# Fitting a nanobody to a charged helical surface

How does a binder grip a surface crowded with charge? The target, a bacterial PhoU domain-containing protein, presents helices rich in glutamate, mixed with arginines and patches of methionine and valine. A nanobody must cover the oily patches while supplying partners for any polar groups it shields from water.

Target sequence: MYHLLNELFEGVYQGLEMAVCAVRENNQTVAQEVVAMKEEVNRRTQAELERQSHSLAQGDGARLDVLNAEFELTDKLKRIYSLSKRIAKYWL

Starting nanobody: QVQLAESGGGLVQPGGSLRLSCSASGGTDNITVMGWYRQAPGKQRELVASIGMRSSGFTNYADSVKGRFTISRDNVEKRVYLEMNNLKPEDTAVYYCNAIEDGKQYWGQGTQVTVSS

In silico complex, binder last:
């Protein structure tokens, strides 16, 4: 159930850590690496949203609160990557 | 504090291959990214390849090495490898292992790669 969400989390975590490193080390190369992650983060986000949409379509009412939490987490993770990328772009 | 040790550099003819290795020690639990940079005489240090060191990592390559170099990892032992194939004279440089831990970069001492006929 959480494999795709965890893969998204790990990608976003790597991007944030690298954005922090770009700022701390004043390193344009690390900043470029953060920007280069965009397509993979988007792919992982889309995969998780598709999993969530399929789960919702199955009509399990007992799991609706979980699905809502997963949607919010996915949105927050995507926003964190977007911020990481914006930080990195300022250092380019 | 993270310490990095490189090995595997050397002299090779154009078209040849080398495999670089790097091991991390000294407080490695929070290493997020490892990779390779290189610096040729009179040039700035540039990225060659990087790989995420957590359970699901993203790889990145410099355009100049795509299709010729492959980075791989052992994230349990905190080691990374760079397989360099079809080497060209422009690949001549000191290759540095790099790690990012808690937002800080750490560097090895470097290993010389020389591609010359």
């Amino acid at each position: 159930m959480y494999h795709l969400l965890n893969e998204l989390f790990e990608g976003v975590y790597q991007g944030l850590e690298m954005a922090v490193c770009a700022v701390r080390e004043n390193n344009q190369t690390v900043a470029q690496e953060v920007v280069a992650m965009k397509e993979e983060v988007n792919r992982r986000t889309q995969a998780e949203l598709e999993r969530q949409s399929h789960s919702l379509a199955q009509g399990d009412g007992a799991r609706l609160d979980v699905l809502n939490a997963e949607f919010e987490l996915t949105d927050k993770l995507k926003r964190i990557y977007s911020l990481s990328k914006r930080i990195a772009k300022y250092w380019l | 504090q993270v310490q990095l040790a490189e090995s595997g550099g050397g002299l090779v003819q154009p078209g040849g291959s080398l495999r670089l290795s790097c091991s991390a020690s000294g407080g490695t639990d929070n290493i997020t990214v490892m990779g390779w940079y290189r610096q040729a005489p009179g040039k700035q240090r540039e990225l060659v390849a990087s790989i995420g060191m957590r359970s699901s990592g993203f790889t990145n390559y410099a355009d100049s090495v795509k299709g010729r170099f492959t980075i791989s990892r052992d994230n349990v032992e905190k080691r990374v490898y760079l397989e360099m194939n079809n080497l060209k004279p422009e690949d001549t440089a000191v290759y540095y292992c790099n790690a990012i831990e808690d937002g800080k970069q750490y560097w090895g001492q470097g290993t010389q790669v020389t591609v010359s006929s």

Every structure and binding outcome here comes from computation, with nothing measured. Numbering runs sequentially along each chain and follows no antibody scheme. Replacements are always in the binder, and each design is built on and compared with the current lead, initially the starting nanobody.

## The CDR3 and CDR2 loops

Binder Asp102 and Gly103 make backbone hydrogen bonds to target Glu17. Asp102 also bonds to target Arg24, and its negative charge lies near that of Glu17. What do p.Asp102Tyr and p.Gly103Asn do together?

Prediction: Predicted affinity falls sharply, and the starting design stays. No reliable binding mode emerges. This stretch of CDR3 may lack room for the added bulk, though either replacement could be responsible.

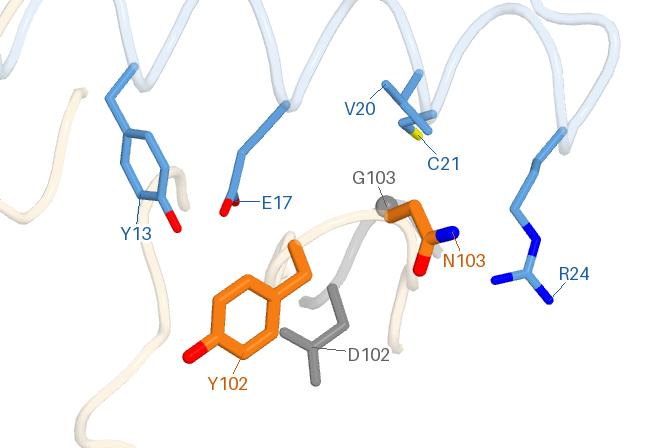
Replacements p.Asp102Tyr and p.Gly103Asn near target Glu17 and Arg24, with old side chains gray, new ones orange and target residues blue. In every panel, a dashed line is a polar contact in that particular model; the description keeps to bonds found in a majority of the models.

Binder Ser56 rests against target Glu7 and Glu10, while Gly103 offers target Glu17 only its backbone. How does p.Ser56His fare with p.Gly103Asn?

Prediction: Predicted affinity rises, and both replacements enter the current lead. His56 keeps the glutamate contacts and adds a backbone hydrogen bond to target Arg44. Asn103 keeps the backbone bond, adds a side-chain bond to Glu17 and lies against target Val20 and Arg24. Binder Phe58 also gains target Gly11, Val41 and Arg44. An amide suits a carboxylate partner, but the credit belongs to the pair.

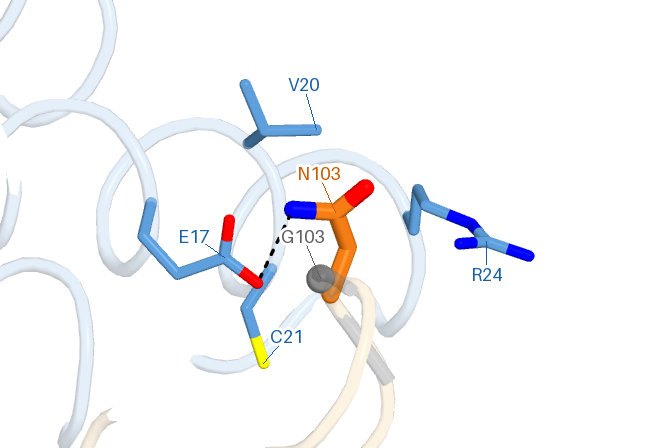
Replacement p.Gly103Asn among target Glu17, Val20, Cys21 and Arg24.

Binder Gly52 only grazes target Gln14. What follows from p.Gly52Gln?

Prediction: A steep fall in predicted affinity leaves the lead unchanged. The complex can no longer be modelled with confidence. Glycine may be needed because space is tight, or because the loop takes a backbone shape that other residues resist.

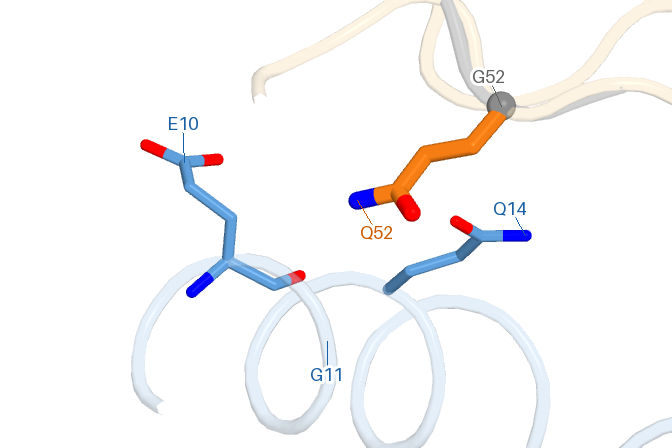
Replacement p.Gly52Gln laid onto the earlier pose, near target Glu10, Gly11 and Gln14.

Binder Ile100 covers target Cys21 and Val30. What if p.Ile100Pro accompanies p.Gly52Thr, at the glycine beside target Gln14?

Prediction: Predicted affinity falls, and neither is kept. The nanobody docks differently, with Thr52 on target Phe71 and Pro100 on target Leu56 and Leu64. Crowding at position 52, or proline's constraint on the backbone, may spoil the original fit.

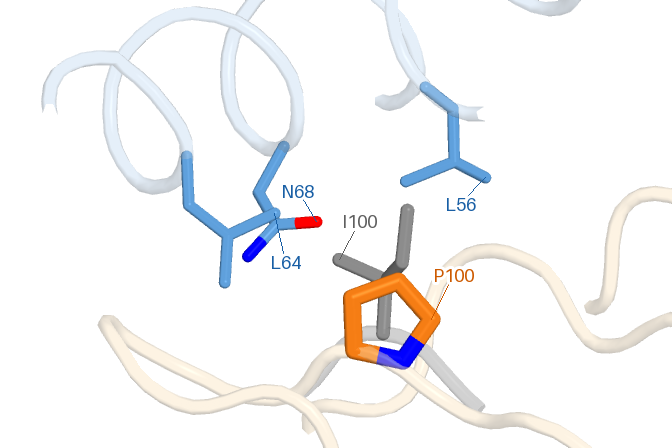
Replacement p.Ile100Pro near target Leu56, Leu64 and Asn68, with the old binder laid onto the new pose.

## CDR1 and the contacts around target Glu10

Binder Asn30, in CDR1, has no lasting contact with the target. Does p.Asn30Gly matter?

Prediction: Predicted affinity holds about level, and the lead retains Asn30. Glycine makes no lasting contact either, so this side chain probably contributes little to the interface.

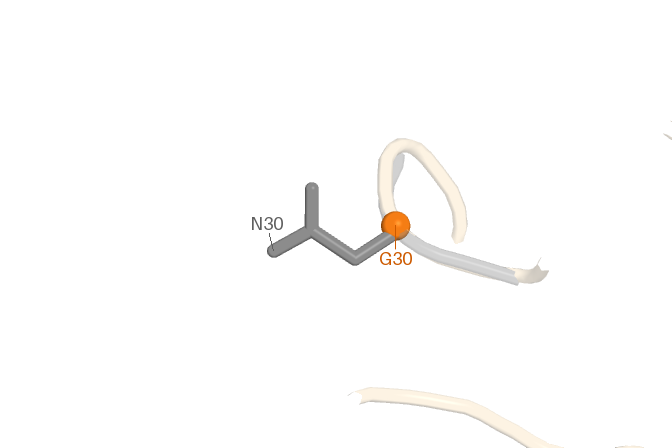
Replacement p.Asn30Gly, with no target residue close enough to draw.

Binder Val33 touches target Gln14 and Met18. Binder Arg54 lies along target Glu10 and Tyr13, forming a salt bridge with the glutamate. What comes of p.Val33Thr with p.Arg54Asn?

Prediction: The pair is dropped, as predicted affinity falls a long way. No dependable pose is found. Threonine brings a hydroxyl to a position facing methionine, and asparagine cannot form a salt bridge, so either could be costly.

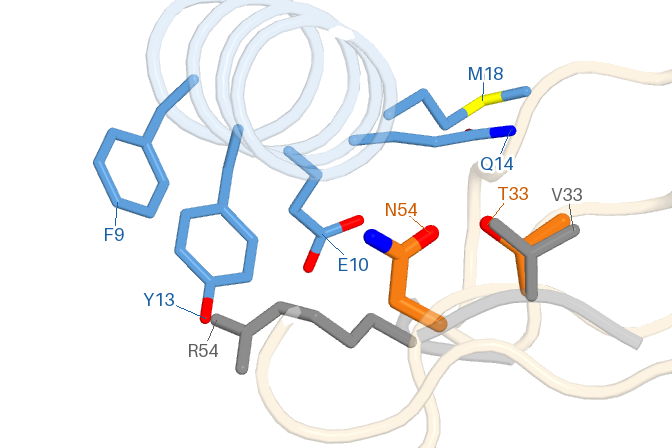
Replacements p.Val33Thr and p.Arg54Asn near target Glu10, Tyr13, Gln14 and Met18.

Binder His56 contacts target Glu7, Glu10 and Arg44, and binder Lys104 leans on target Arg24. How do p.His56Ser and p.Lys104Arg compare with the lead?

Prediction: Predicted affinity falls markedly, so His56 and Lys104 stay. Ser56 reaches only Glu10, and Arg104 sits against Arg24, positive charge beside positive charge. Binder Phe58 loses target Val41, and binder Gln105 loses its backbone bond to target Glu25. Both loops appear to loosen, and the blame cannot be divided.

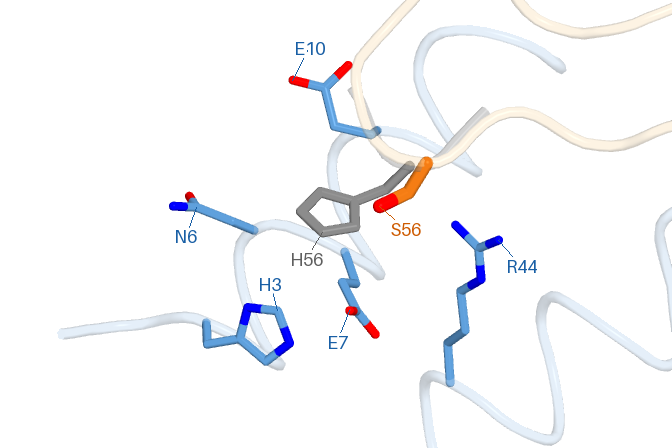
Replacement p.His56Ser near target Glu7, Glu10 and Arg44.

## The groove beside target Met37

Binder Phe58 nestles among target Gly11, Met37, Glu40, Val41 and Arg44, with its backbone bonded to target Gln14. What is the effect of p.Phe58Trp?

Prediction: There is little change in predicted affinity, and Phe58 remains. Trp58 keeps those contacts, touches target Glu7 and hydrogen-bonds to its backbone. Binder Ser55 gains a bond to target Glu10 and binder Ile100 reaches target Glu17, but binder His56 loses its bond to Arg44. The gains and the loss may offset each other.

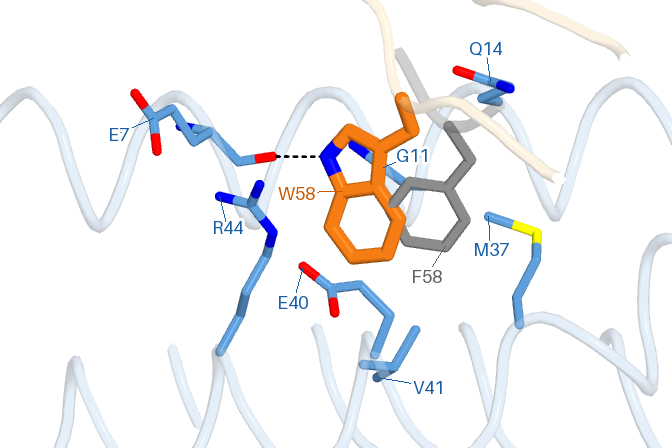
Replacement p.Phe58Trp among target Glu7, Gly11, Met37, Glu40, Val41 and Arg44.

Binder Phe58 covers target Met37 and Val41, as binder Ile100 covers target Cys21 and Val30. What happens with p.Phe58Lys and p.Ile100Phe?

Prediction: Predicted affinity falls heavily, and both are discarded. The binder's placement becomes uncertain. Although target Glu40 is nearby, lysine may pay to bury its charge in a partly oily groove, and phenylalanine may overfill the space at position 100.

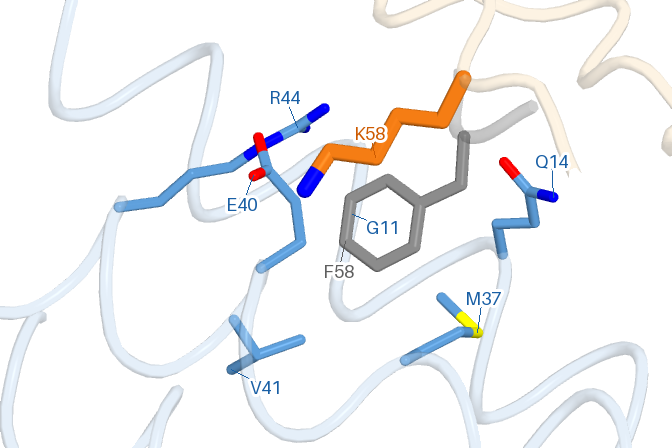
Replacement p.Phe58Lys laid onto the earlier pose, near target Met37, Glu40, Val41 and Arg44.

Binder His56 lies on target Glu7 and Glu10 and bonds to target Arg44, while its neighbor Gly57 brushes target Gln14 and Arg44. Where do p.His56Asn and p.Gly57Leu lead?

Prediction: They bring a large fall in predicted affinity and are not kept. No convincing complex results. Leucine may crowd the turn, or asparagine may cover the glutamates less well than histidine.

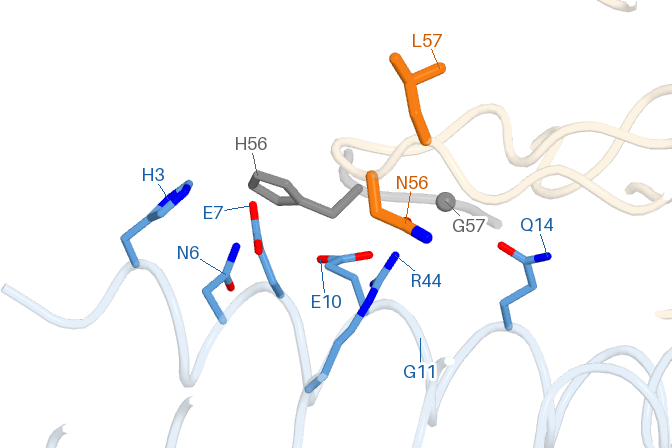
Replacements p.His56Asn and p.Gly57Leu near target Glu7, Glu10, Gln14 and Arg44.

## Around target Glu17, Glu25 and Glu33

Binder Thr32 touches target Glu17. Binder Gln105 rests on target Cys21 and Glu25 and hydrogen-bonds to Glu25 and Asn27. How does the site receive p.Thr32Lys and p.Gln105Arg?

Prediction: Predicted affinity falls greatly, and the lead stands. The model settles on no trustworthy arrangement. Both new charges would be near glutamates, but long side chains may not fit where the shorter ones did. Opposite charge alone is apparently not enough.

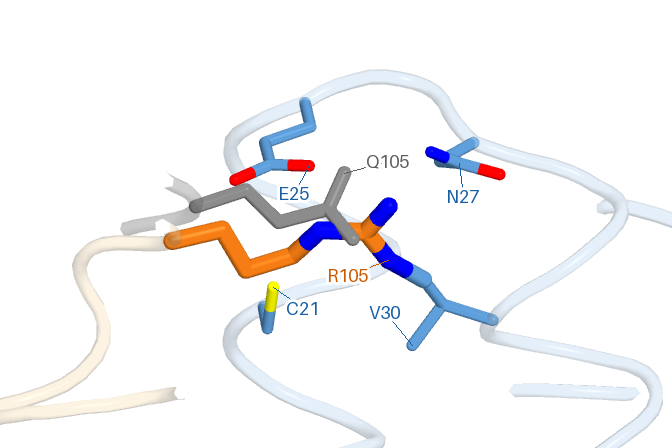
Replacement p.Gln105Arg near target Cys21, Glu25, Asn27 and Val30.

Binder Ser50 hydrogen-bonds to target Glu33, and Gly52 skims target Gln14. What results from p.Ser50Gln with p.Gly52Thr?

Prediction: Neither carries forward, because predicted affinity falls sharply. A clear docking position is lacking. Glutamine may overshoot the glutamate that serine reaches, although the loss of Gly52 could explain the result by itself.

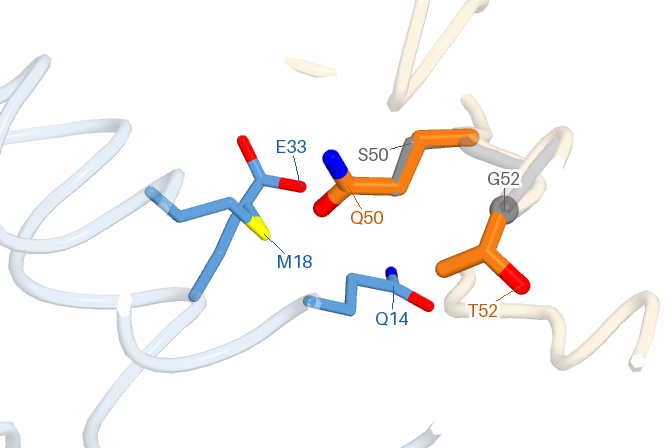
Replacements p.Ser50Gln and p.Gly52Thr laid onto the earlier pose, near target Gln14, Met18 and Glu33.

Binder Ser50 pairs with target Glu33, and His56 with target Glu7, Glu10 and Arg44. What if the residue types trade places, through p.Ser50His and p.His56Ser?

Prediction: Predicted affinity falls far below the lead's, and the swap is dropped. The nanobody moves, with His50 meeting target Ser53 and Leu56, and Ser56 bonding to target Asp75. A ring at position 50 may obstruct the original site just as position 56 loses its reach.

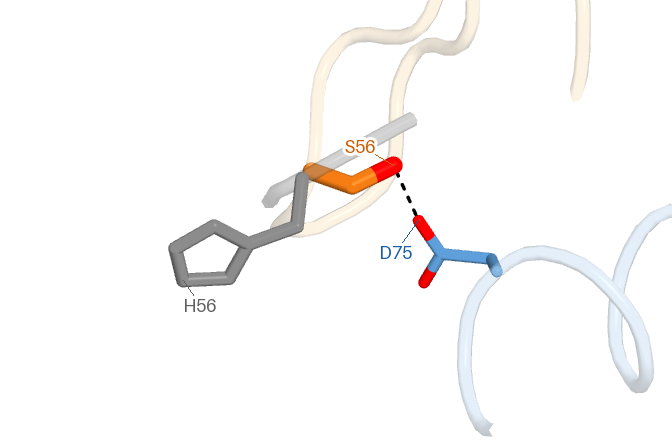
Replacement p.His56Ser near target Asp75, with the old binder laid onto the new pose.

Binder Lys104 lies against target Arg24, another positive residue. What does the neutral replacement p.Lys104Gln do?

Prediction: Predicted affinity is essentially unchanged, and Lys104 stays. Gln104 still touches Arg24, while binder His56 loses target Glu10 and binder Phe58 loses target Gly11 and Val41. Any repulsion from lysine may be mild, or its relief may be offset by those losses.

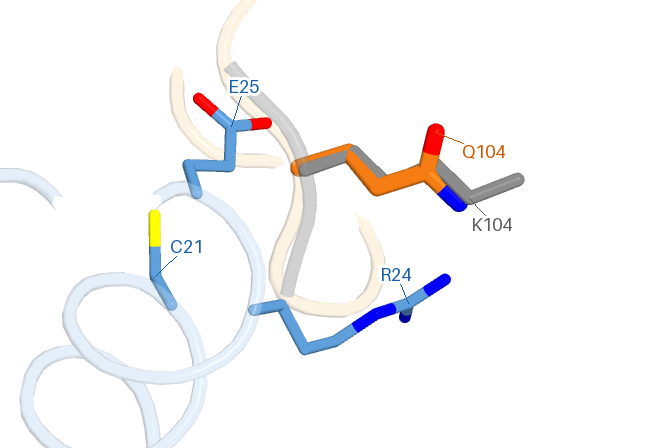
Replacement p.Lys104Gln near target Cys21, Arg24 and Glu25.

## CDR2 and its neighboring loops

The ring of binder Phe58 spans target Gly11, Met37, Glu40, Val41 and Arg44. How does p.Phe58Leu fare?

Prediction: Predicted affinity rises, and Leu58 joins the current lead. It keeps Met37, Glu40, Arg44 and the backbone bond to target Gln14, and now packs against Gln14 too, while giving up Gly11 and Val41. The contacts alone do not explain the gain. A compact aliphatic group may sit between the helices more comfortably than either aromatic ring.

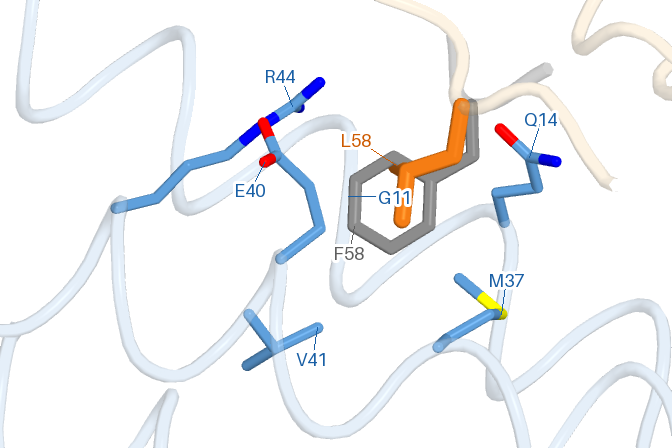
Replacement p.Phe58Leu among target Gln14, Met37, Glu40 and Arg44.

Binder Thr32 contacts target Glu17, and Ser55 lightly touches target Asn6 and Glu10. What is expected of p.Thr32Ala with p.Ser55Asp?

Prediction: Predicted affinity falls, so both are left behind. Ala32 still meets Glu17, and Asp55 only brushes Glu10. A negative charge near that glutamate is a plausible cost, as is the loss of threonine's bulk and hydroxyl.

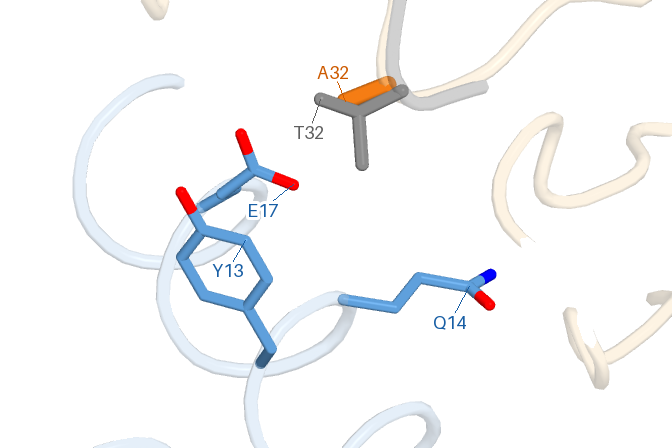
Replacement p.Thr32Ala near target Tyr13, Gln14 and Glu17.

Binder Arg54 forms a salt bridge with target Glu10 and lies on target Tyr13, while Gly57 just reaches target Gln14 and Arg44. What follows from p.Arg54Tyr and p.Gly57Arg?

Prediction: The fall in predicted affinity is severe, and the lead is retained. No pose is well supported. Tyrosine gives up the salt bridge, and arginine at position 57 would add bulk and like charge near Arg44. Either might account for it.

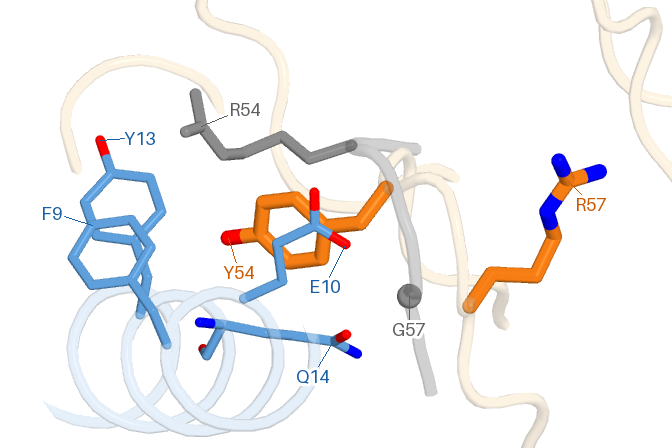
Replacements p.Arg54Tyr and p.Gly57Arg near target Glu10, Tyr13 and Gln14.

In the current lead, binder Asp102 makes a backbone hydrogen bond to target Arg24. What does p.Asp102Tyr do alone?

Prediction: Predicted affinity falls steeply, and tyrosine is not kept. The binding mode again becomes unreliable, suggesting that the large ring disturbs the loop. This replacement may well have been enough to cause the earlier loss alongside p.Gly103Asn.

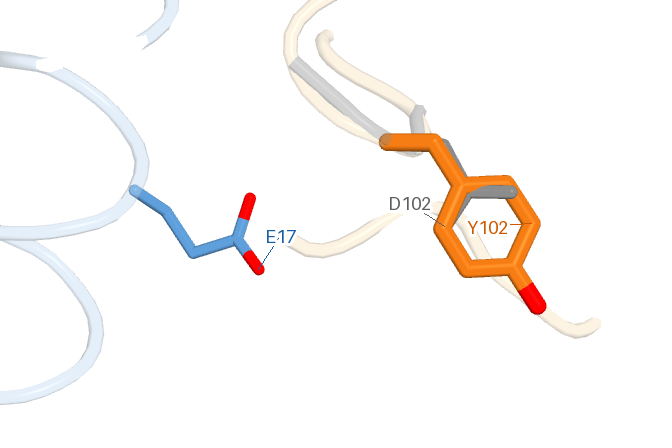
Replacement p.Asp102Tyr near target Glu17.

Binder Leu58 packs among target Gln14, Met37, Glu40 and Arg44, and Asp102 bonds to target Arg24. How do p.Leu58Ile and p.Asp102Asn fare together?

Prediction: Predicted affinity rises, and both are adopted. Ile58 picks up target Gly11 and no longer packs against Gln14, though their backbone bond persists. Asn102 makes backbone bonds to both Arg24 and target Glu17. Asparagine keeps aspartate's shape without its charge, which may ease the approach to Glu17, but neither replacement is tested alone.

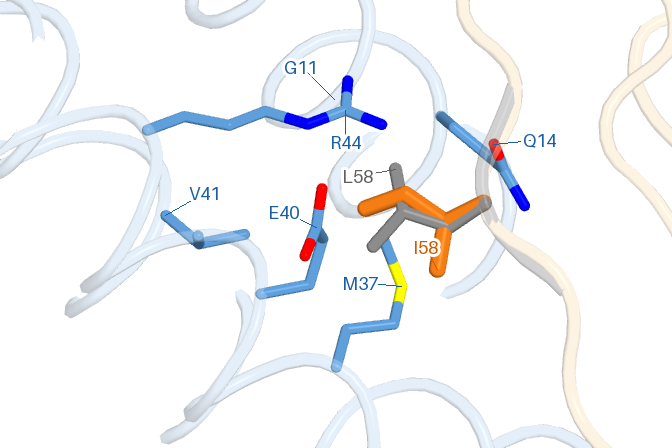
Replacement p.Leu58Ile among target Gly11, Met37, Glu40 and Arg44.

## What this target wants from a binder

The best design carries p.Ser56His, p.Phe58Ile, p.Asp102Asn and p.Gly103Asn. Its interface is confidently modelled, and its predicted affinity is far above that of the start.

Final nanobody: QVQLAESGGGLVQPGGSLRLSCSASGGTDNITVMGWYRQAPGKQRELVASIGMRSHGITNYADSVKGRFTISRDNVEKRVYLEMNNLKPEDTAVYYCNAIENNKQYWGQGTQVTVSS

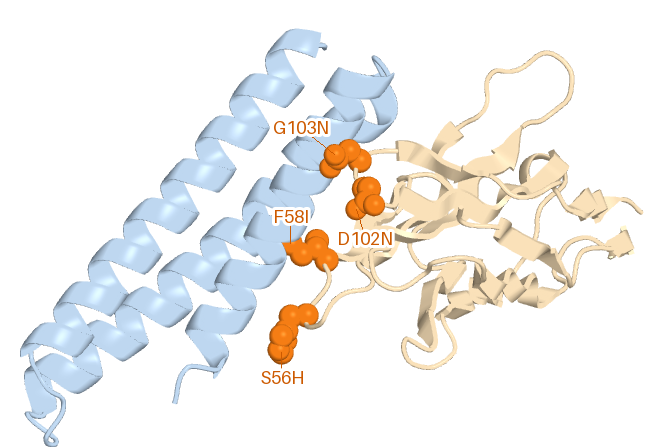
The final complex, with the target pale blue, the binder pale orange and side chains that differ from the start as orange spheres.

In CDR2, the predictions favor a medium-sized aliphatic residue at position 58, against target Met37, with leucine giving the only gain traced to a single replacement. They also favor keeping His56 beside target Glu7 and Glu10, and Arg54 paired with Glu10. In CDR3 they favor small neutral amides at 102 and 103, between target Glu17 and Arg24, with Ile100 and Gln105 on target Cys21. Binder Thr32 and Val33 meet target Glu17 and Met18, while Tyr37, Leu47 and Ser50 hold target Glu33. These preferences rest largely on paired replacements or modelled contacts.

The clearest things to avoid are giving up Gly52 and placing tyrosine at 102. With less certainty, the predictions also disfavor bulk at 50 or 57, a negative charge at 55, and long positive side chains at 32, 58 or 105. Overall they favor side chains of closely matched size, oily in the groove and able to hydrogen-bond among the charges.